The target is a GIY-YIG nuclease family protein from Ruminococcus.

Target sequence: MPYLIYVLHCTGDTLYTGITPDLRRRMRQHCGQLAGGAKYTRSHPPEELLQVWSTETRTAAARFEYAFKQLPRSQKLLLLESPEQWQTVLPELAEETYLPAEHLPLQSYLSRS

Starting minibinder sequence: QPSPEEDRQLDAAMARFERKHGPAAALEVLKAFVENSPLSPDDKGQIVENLEDEFRDRIRAAQ

Predicted structure:
């Protein structure tokens, strides 16, 4: 099963990055429909799912998350604008494979009723 | 440079560690790596919270 790296735009014009093997479960947790969200997204509710990458292993996903979090905001935004160009922004990860993954709008992962 | 093969080996090693020592011990190892990183305190906190959530059900099942 692939592991996913995701980026949320949250209130206050903030960004939240995480990893998960189950995007729907994680989005529901962050939006308060399931237990186990994060303090950050409780105080800064998610507004939009900006990007998702997939990779083969949890370790590879964790490396991407770590490297993404270290980027200055301008470089985070550059990568979000051009997700297929991740090797340019994160050359230390060039031997791994990170594919921009198809994702739905945030609201589509949430229970409607 | 990390490779897909190395990362598969690291995933397998962590899985073996968890089977032998339990999910609470595995969580503490991962938290230590995060705490020793150059990330900001806020970023470290976010990763630690996600790790605790990821391991929560497995820790409860092991008790």
């Amino acid at each position: 099963m692939p592991y996913l790296i995701y980026v949320l735009h949250c209130t206050g014009d903030t960004l939240y990055t995480g990893i998960t093997p189950d995007l729907r479960r994680r989005m529901r947790q962050h939006c308060g429909q399931l237990a186990g969200g994060a303090k950050y997204t409780r105080s800064h509710p998610p507004e939009e799912l900006l990007q998702v990458w997939s990779t083969e292993t949890r370790t590879a996903a964790a490396r991407f998350e770590y490297a993404f979090k270290q980027l200055p905001r301008s470089q985070k935004l550059l990568l979000l604008e051009s997700p297929e160009q991740w090797q340019t922004v994160l050359p230390e990860l060039a031997e791994e494979t990170y594919l921009p993954a198809e994702h739905l709008p945030l609201q589509s992962y949430l229970s409607r009723s | 440079q990390p490779s897909p093969e190395e990362d598969r080996q690291l995933d397998a090693a962590m899985a073996r560690f968890e089977r032998k020592h339990g999910p609470a011990a595995a969580l503490e190892v991962l938290k230590a790596f995060v705490e020793n990183s150059p990330l900001s305190p806020d970023d470290k906190g976010q990763i630690v919270e996600n790790l605790e959530d990821e391991f929560r059900d497995r820790i409860r099942a092991a008790q």

Every structure and every effect on binding described here is a prediction model's presumably reasonable guess, not a measurement.

## Step 1: Glycine 45

What happens when we swap G to R at position 45, in the binder's third helix?

Result: The swap is predicted to be beneficial. Neither residue keeps a steady contact with the target, and binder I47 stops touching target E65, so the contacts do not explain the gain. Arginine favors helices more than glycine does and may steady this one. This design becomes the parent, on which the next swap is made.

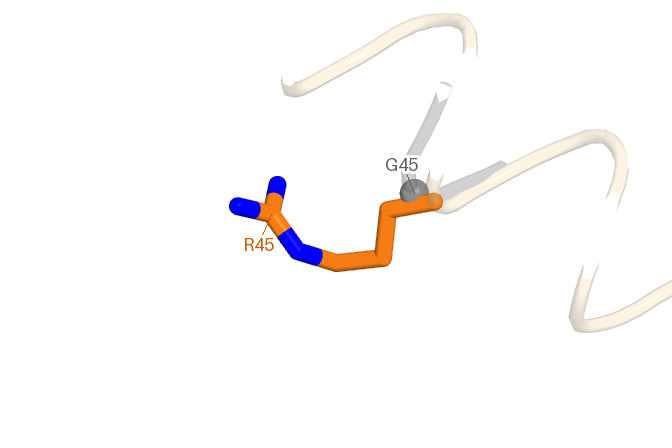
G to R at position 45, with the old residue gray and the new one orange; target residues, otherwise blue, are too distant to be drawn. The close-ups each come from a single predicted structure, whose polar contacts are dashed; the text counts only contacts that most of the models share.

## Step 2: Proline 4

How does P to R at position 4, at the start of the binder's first helix, fare?

Result: This variant is expected to be a much weaker binder, and the parent stays. Arginine keeps proline's contact with target E96 and adds a salt bridge to target E56, while binder S37 loses contact with target Y66. The new charge pair may not make up for losing proline's rigid ring.

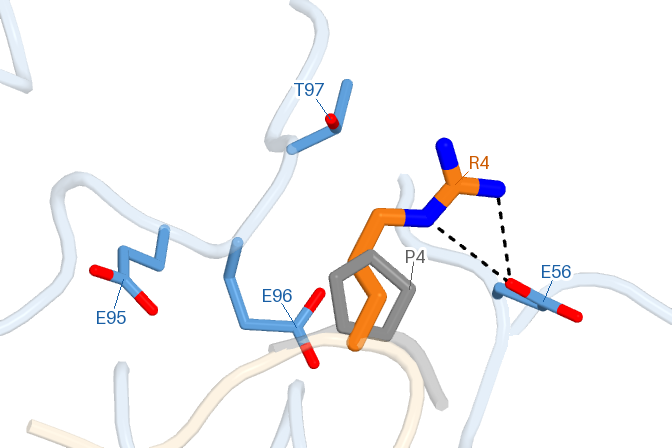
P to R at position 4, beside target E56, E95, E96 and T97.

## Step 3: Aspartate 11

Farther along the first helix, what does D to L at position 11 do?

Result: It is predicted to be strongly deleterious. The parent's aspartate rests against target T57 and R58, and hydrogen bonds to the backbone of R58 and T59 and to the T59 side chain. With leucine, the binder cannot be placed reliably, plausibly because a hydrocarbon side chain makes none of those bonds.

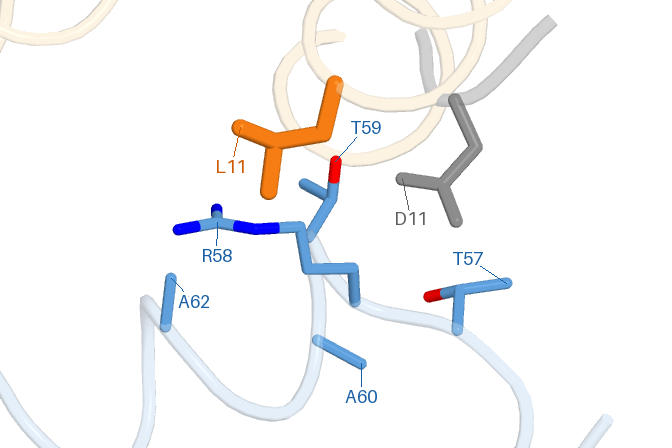
D to L at position 11, overlaid on the parent's pose near target T57, R58 and T59.

## Step 4: Aspartate 11

What if the swap keeps the charge, with D to E at position 11?

Result: A much weaker binder is expected. Aspartate's hydrogen bonds to target R58 and T59 give way to an uncertain binding arrangement. Glutamate carries the same carboxylate one carbon farther out, which suggests that reach matters here and charge alone is insufficient.

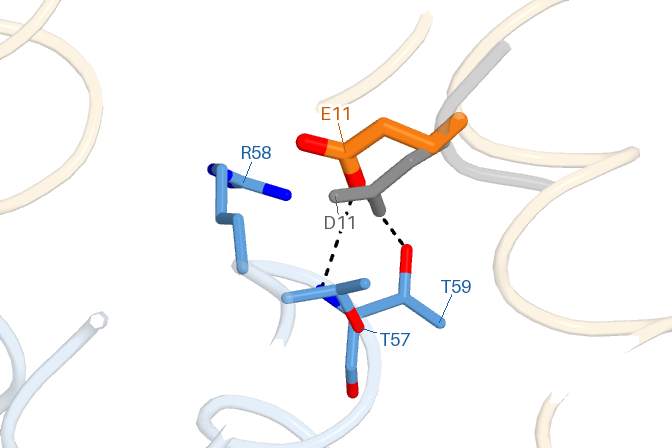
D to E at position 11, with target T57, R58 and T59.

## Step 5: Proline 4

What do you expect from a small side chain, P to A at position 4?

Result: The prediction is strongly deleterious. Proline sits against target E96, whereas alanine only grazes target E56, E95 and E96. Since both a large and a small replacement fare poorly, proline's shape or its restraint on the backbone probably matters.

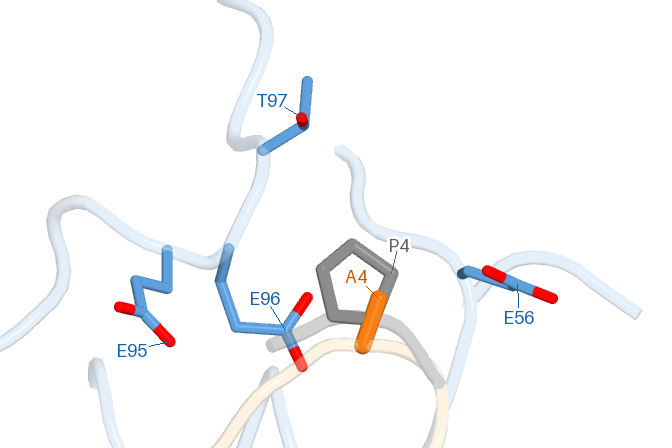
P to A at position 4, near target E56, E95, E96 and T97.

## Step 6: Glutamine 1

At the binder's N-terminus, what follows from Q to M at position 1?

Result: The variant is expected to bind much more weakly. Glutamine lies against target E95, and methionine keeps that contact while also reaching target A94. The contacts do not explain the drop, though a polar amide may suit this acidic loop better.

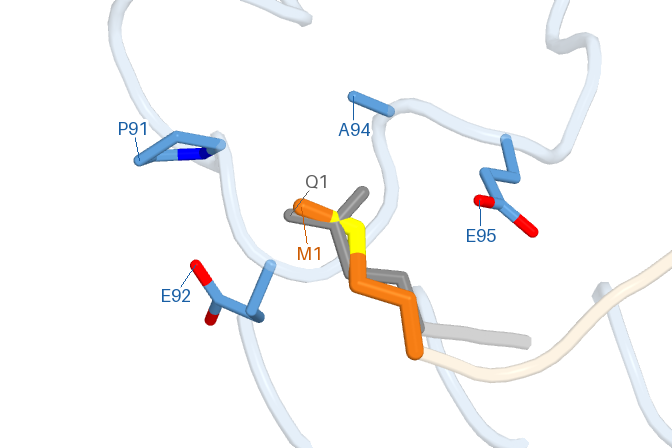
Q to M at position 1, with target P91, E92, A94 and E95.

## Step 7: Aspartate 11

How does a neutral, polar side chain do, with D to Q at position 11?

Result: This swap is predicted to be strongly deleterious, so the parent keeps D11. Glutamine can form hydrogen bonds, yet no dependable complex emerges. Taken with leucine and glutamate, this suggests that the backbone of target R58 and T59, at the start of a helix, favors a group that is both short and negative.

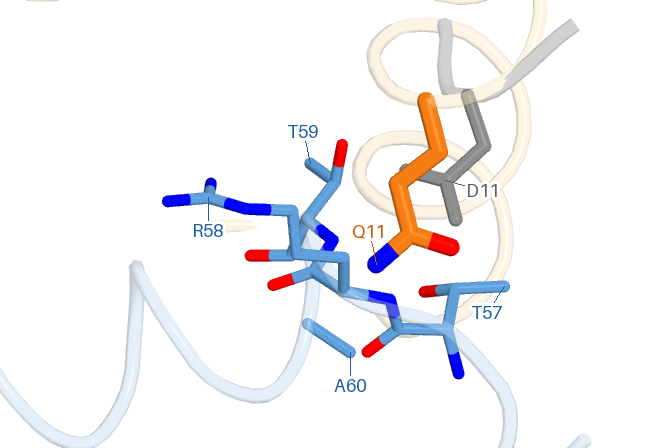
D to Q at position 11, overlaid on the parent's pose beside target T57, R58, T59 and A60.

## Step 8: Leucine 10

Next door in the first helix, what is the effect of L to K at position 10?

Result: It is predicted to be neutral and is not carried forward. Lysine touches target T59 as leucine does, but brings a like charge near target R63. Binder I47 gains contact with target Y66 as binder S37 and P38 lose it, and binder D53 trades a hydrogen bond with target Q29 for one with the target G37 backbone. These changes may roughly cancel.

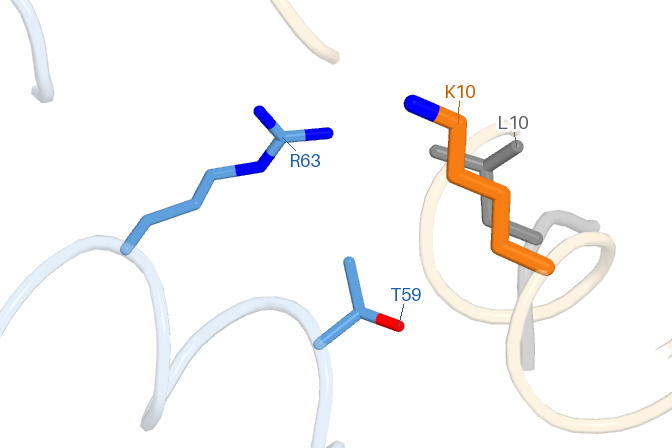
L to K at position 10, with target T59 and R63.

## Step 9: Aspartate 53

In the third helix, what comes of D to L at position 53?

Result: The variant is expected to be a much stronger binder and becomes the parent. Aspartate has a salt bridge to target R26 and a hydrogen bond to target Q29; leucine gives up both and settles against target G36. Binder E49 also gains contact with target A38.

Elsewhere, binder D11 stops packing against target R58, binder E54 loses its hydrogen bond to target Y3, and binder D57 loses its salt bridge to target R25. Nonpolar packing by the glycine loop may be worth more than these polar pairings, which must compete with water.

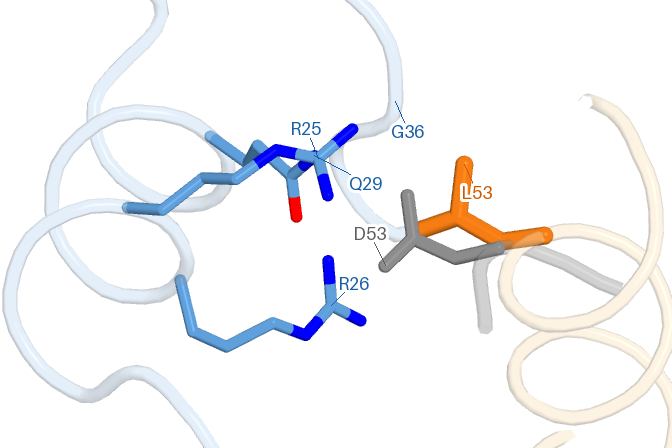
D to L at position 53, among target R25, R26, Q29 and G36.

## Step 10: Leucine 39

What about the opposite swap in the loop before the third helix, L to D at position 39?

Result: A strongly deleterious effect is predicted. Leucine nestles against target Y66 and Q70, while the aspartate variant has no well-defined placement. A small charged group is probably a poor substitute for nonpolar surface beside the tyrosine ring.

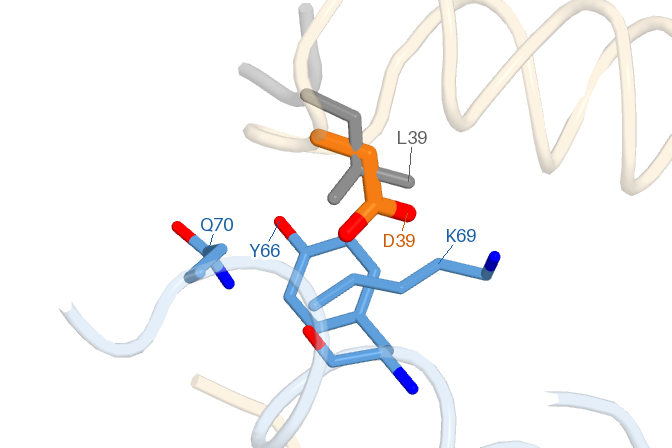
L to D at position 39, overlaid on the parent's pose near target Y66, K69 and Q70.

## Step 11: Serine 37

In the same loop, how does S to T at position 37 turn out?

Result: The prediction is neutral, and the parent is unchanged. Serine only brushes target Y66, and threonine makes no lasting contact. There seems to be little here for an extra methyl group to improve or disturb.

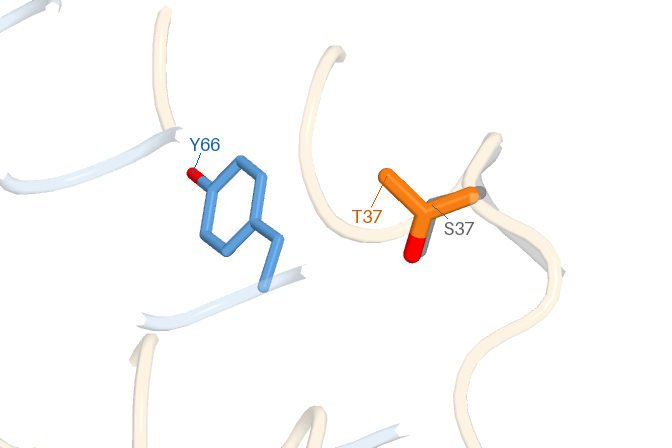
S to T at position 37, near target Y66.

## Step 12: Glutamate 54

What happens when an acid in the third helix is shortened, E to D at position 54?

Result: This design is expected to be a weaker binder and is set aside. Glutamate lies along target R58 and forms a salt bridge with it, whereas aspartate has no steady partner. The charge is the same, so the likely cause is lost reach.

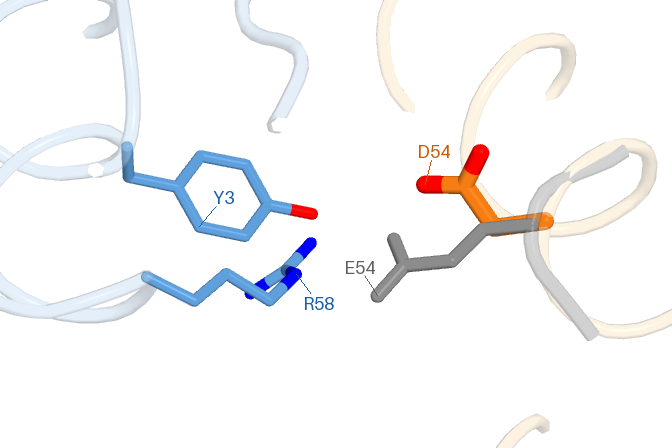
E to D at position 54, with target Y3 and R58.

## Step 13: Leucine 53

How does a small hydroxyl side chain compare, with L to S at position 53?

Result: The swap is predicted to be strongly deleterious. In place of leucine's packing against target G36, serine hydrogen bonds to target R26 and the G36 backbone, and its own backbone bonds to target R25. Binder N50 and E54 gain hydrogen bonds to target Y16 and Y3, respectively, and binder D11 again packs against target R58.

Far away, binder Q1 leaves target E95 and binder P2 loses its backbone hydrogen bond with target E96. Leucine outperforms both aspartate and serine, suggesting that this site rewards nonpolar bulk over hydrogen bonding.

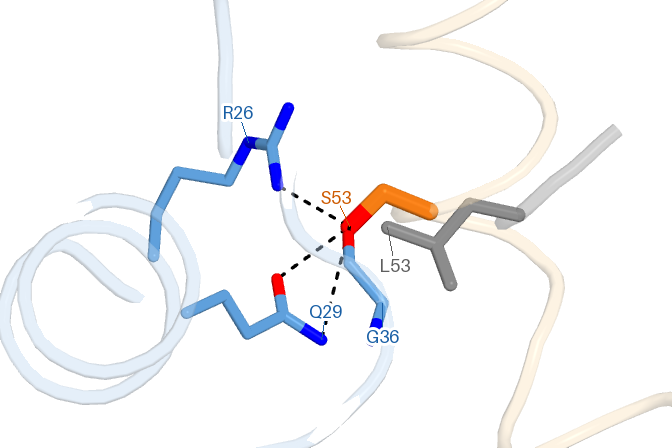
L to S at position 53, with target R26, Q29 and G36.

## Step 14: Aspartate 7

Back in the first helix, what does D to Y at position 7 bring?

Result: Much weaker binding is predicted. Aspartate touches target T59 and R63 and forms a salt bridge with R63, despite the nearby negative charge of target E96. With tyrosine, the binder's position becomes uncertain, perhaps through lost charge, added bulk or both.

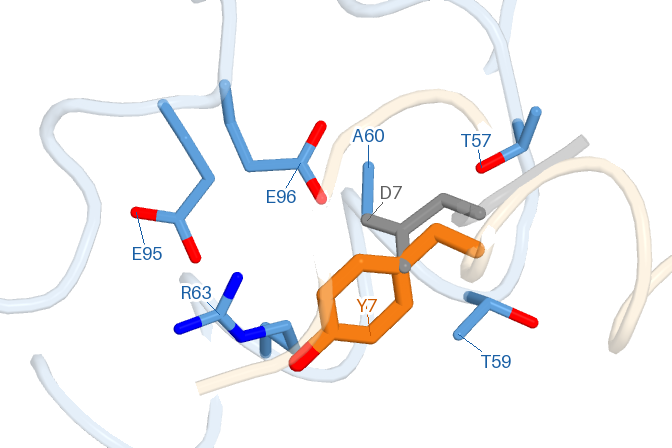
D to Y at position 7, with target residues including T59, R63 and E96.

## Step 15: Aspartate 7

And what of a compact side chain, D to V at position 7?

Result: This too is predicted to be strongly deleterious, and D7 stays. Valine is close to aspartate in size, yet it also yields no trustworthy complex. Neither replacement can form the salt bridge to target R63, making that loss a likelier shared cause than bulk.

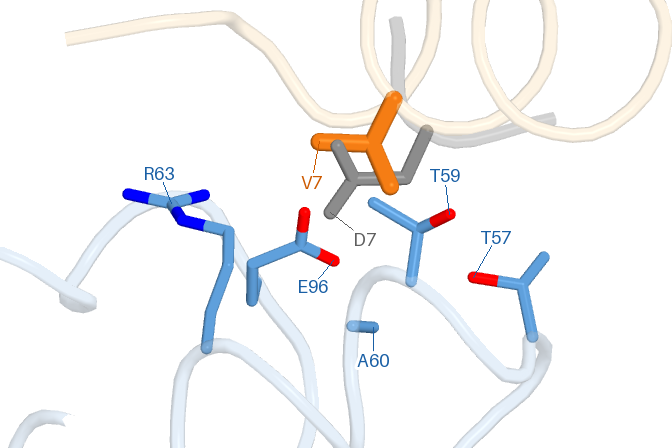
D to V at position 7, near target T57, T59, A60, R63 and E96.

## Step 16: Glutamate 49

What if an acid in the third helix becomes its amide, E to Q at position 49?

Result: The variant is expected to be a much weaker binder. Glutamate rests on target A38 and hydrogen bonds to the target K39 backbone; glutamine merely skims target K39 and Y40. Some contacts appear elsewhere, including binder N50's hydrogen bond to target Y16, but binder Q1 leaves target E92 and binder P2 loses its backbone bond to target E96. The carboxylate is probably the better acceptor for the K39 backbone.

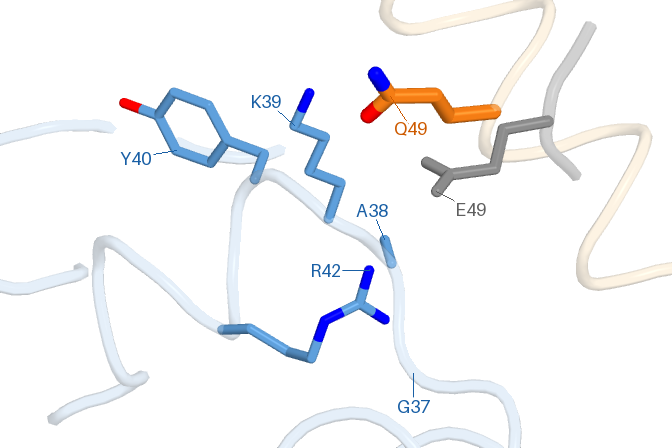
E to Q at position 49, with target G37, A38, K39, Y40 and R42.

## Step 17: Serine 3

In the binder's N-terminal loop, what do you expect from S to T at position 3?

Result: A neutral effect is predicted, so the parent keeps serine. Both residues make only glancing contact with target E95 and E96. Binder P2 gains packing against target E96, apparently to little effect.

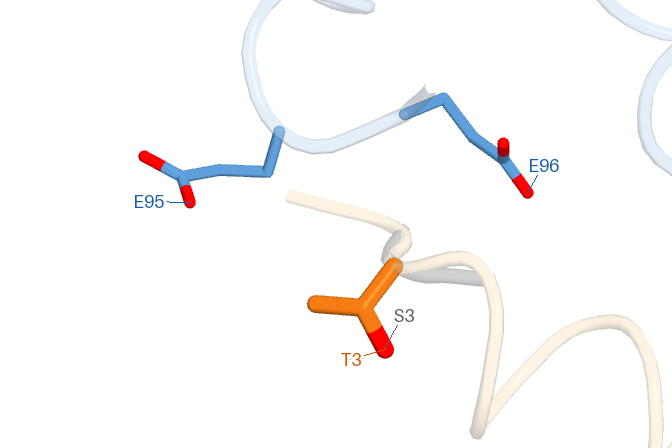
S to T at position 3, beside target E95 and E96.

## Step 18: Aspartate 43

Early in the third helix, how does D to L at position 43 fare?

Result: It is predicted to be strongly deleterious. Leucine keeps aspartate's contact with target K69 and adds target Q70, but removes a negative charge that may complement the lysine. Despite gains such as binder E49 touching target K39, binder Q46 leaves target Y16, binder Q1 leaves target E92, and binder P2 loses its backbone bond to target E96. The binder may be sitting differently as a whole.

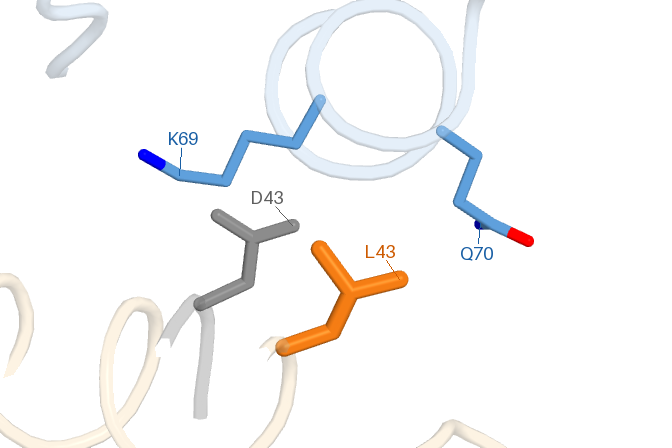
D to L at position 43, with target K69 and Q70.

## What the predictions favor

The best design carries G to R at position 45 and D to L at position 53, and is expected to be a much stronger binder than the starting design.

Final sequence: QPSPEEDRQLDAAMARFERKHGPAAALEVLKAFVENSPLSPDDKRQIVENLELEFRDRIRAAQ

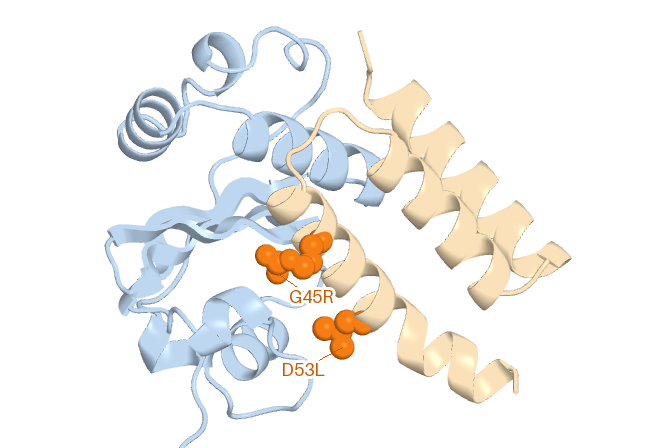
The whole final complex, with the target pale blue, the binder pale orange and the side chains that differ from the start as orange spheres.

In the binder's first helix, the predictions favor aspartate at position 7, paired with target R63, and at position 11, bonded to the backbone of target R58 and T59. In the third helix they favor glutamate at position 49, for the target K39 backbone, and at position 54, long enough to reach target R58. Aspartate is preferred over leucine at position 43, beside target K69.

Leucine is favored at binder position 39, against target Y66 and Q70, and at position 53, against target G36. Binder Q1 and P4 are best kept beside the target's acidic loop, where loss of binder P2's backbone bond accompanies several large predicted setbacks. Arginine at binder position 45 may help through the helix itself, while positions 3, 10 and 37 tolerate the swaps tried without benefit.

The predictions argue against removing the favored acids, changing their length at positions 11 and 54, or making leucines 39 and 53 polar. They also caution against choosing a swap simply because it adds a salt bridge or hydrogen bond, since the fit of each side chain to its own site appears to matter more.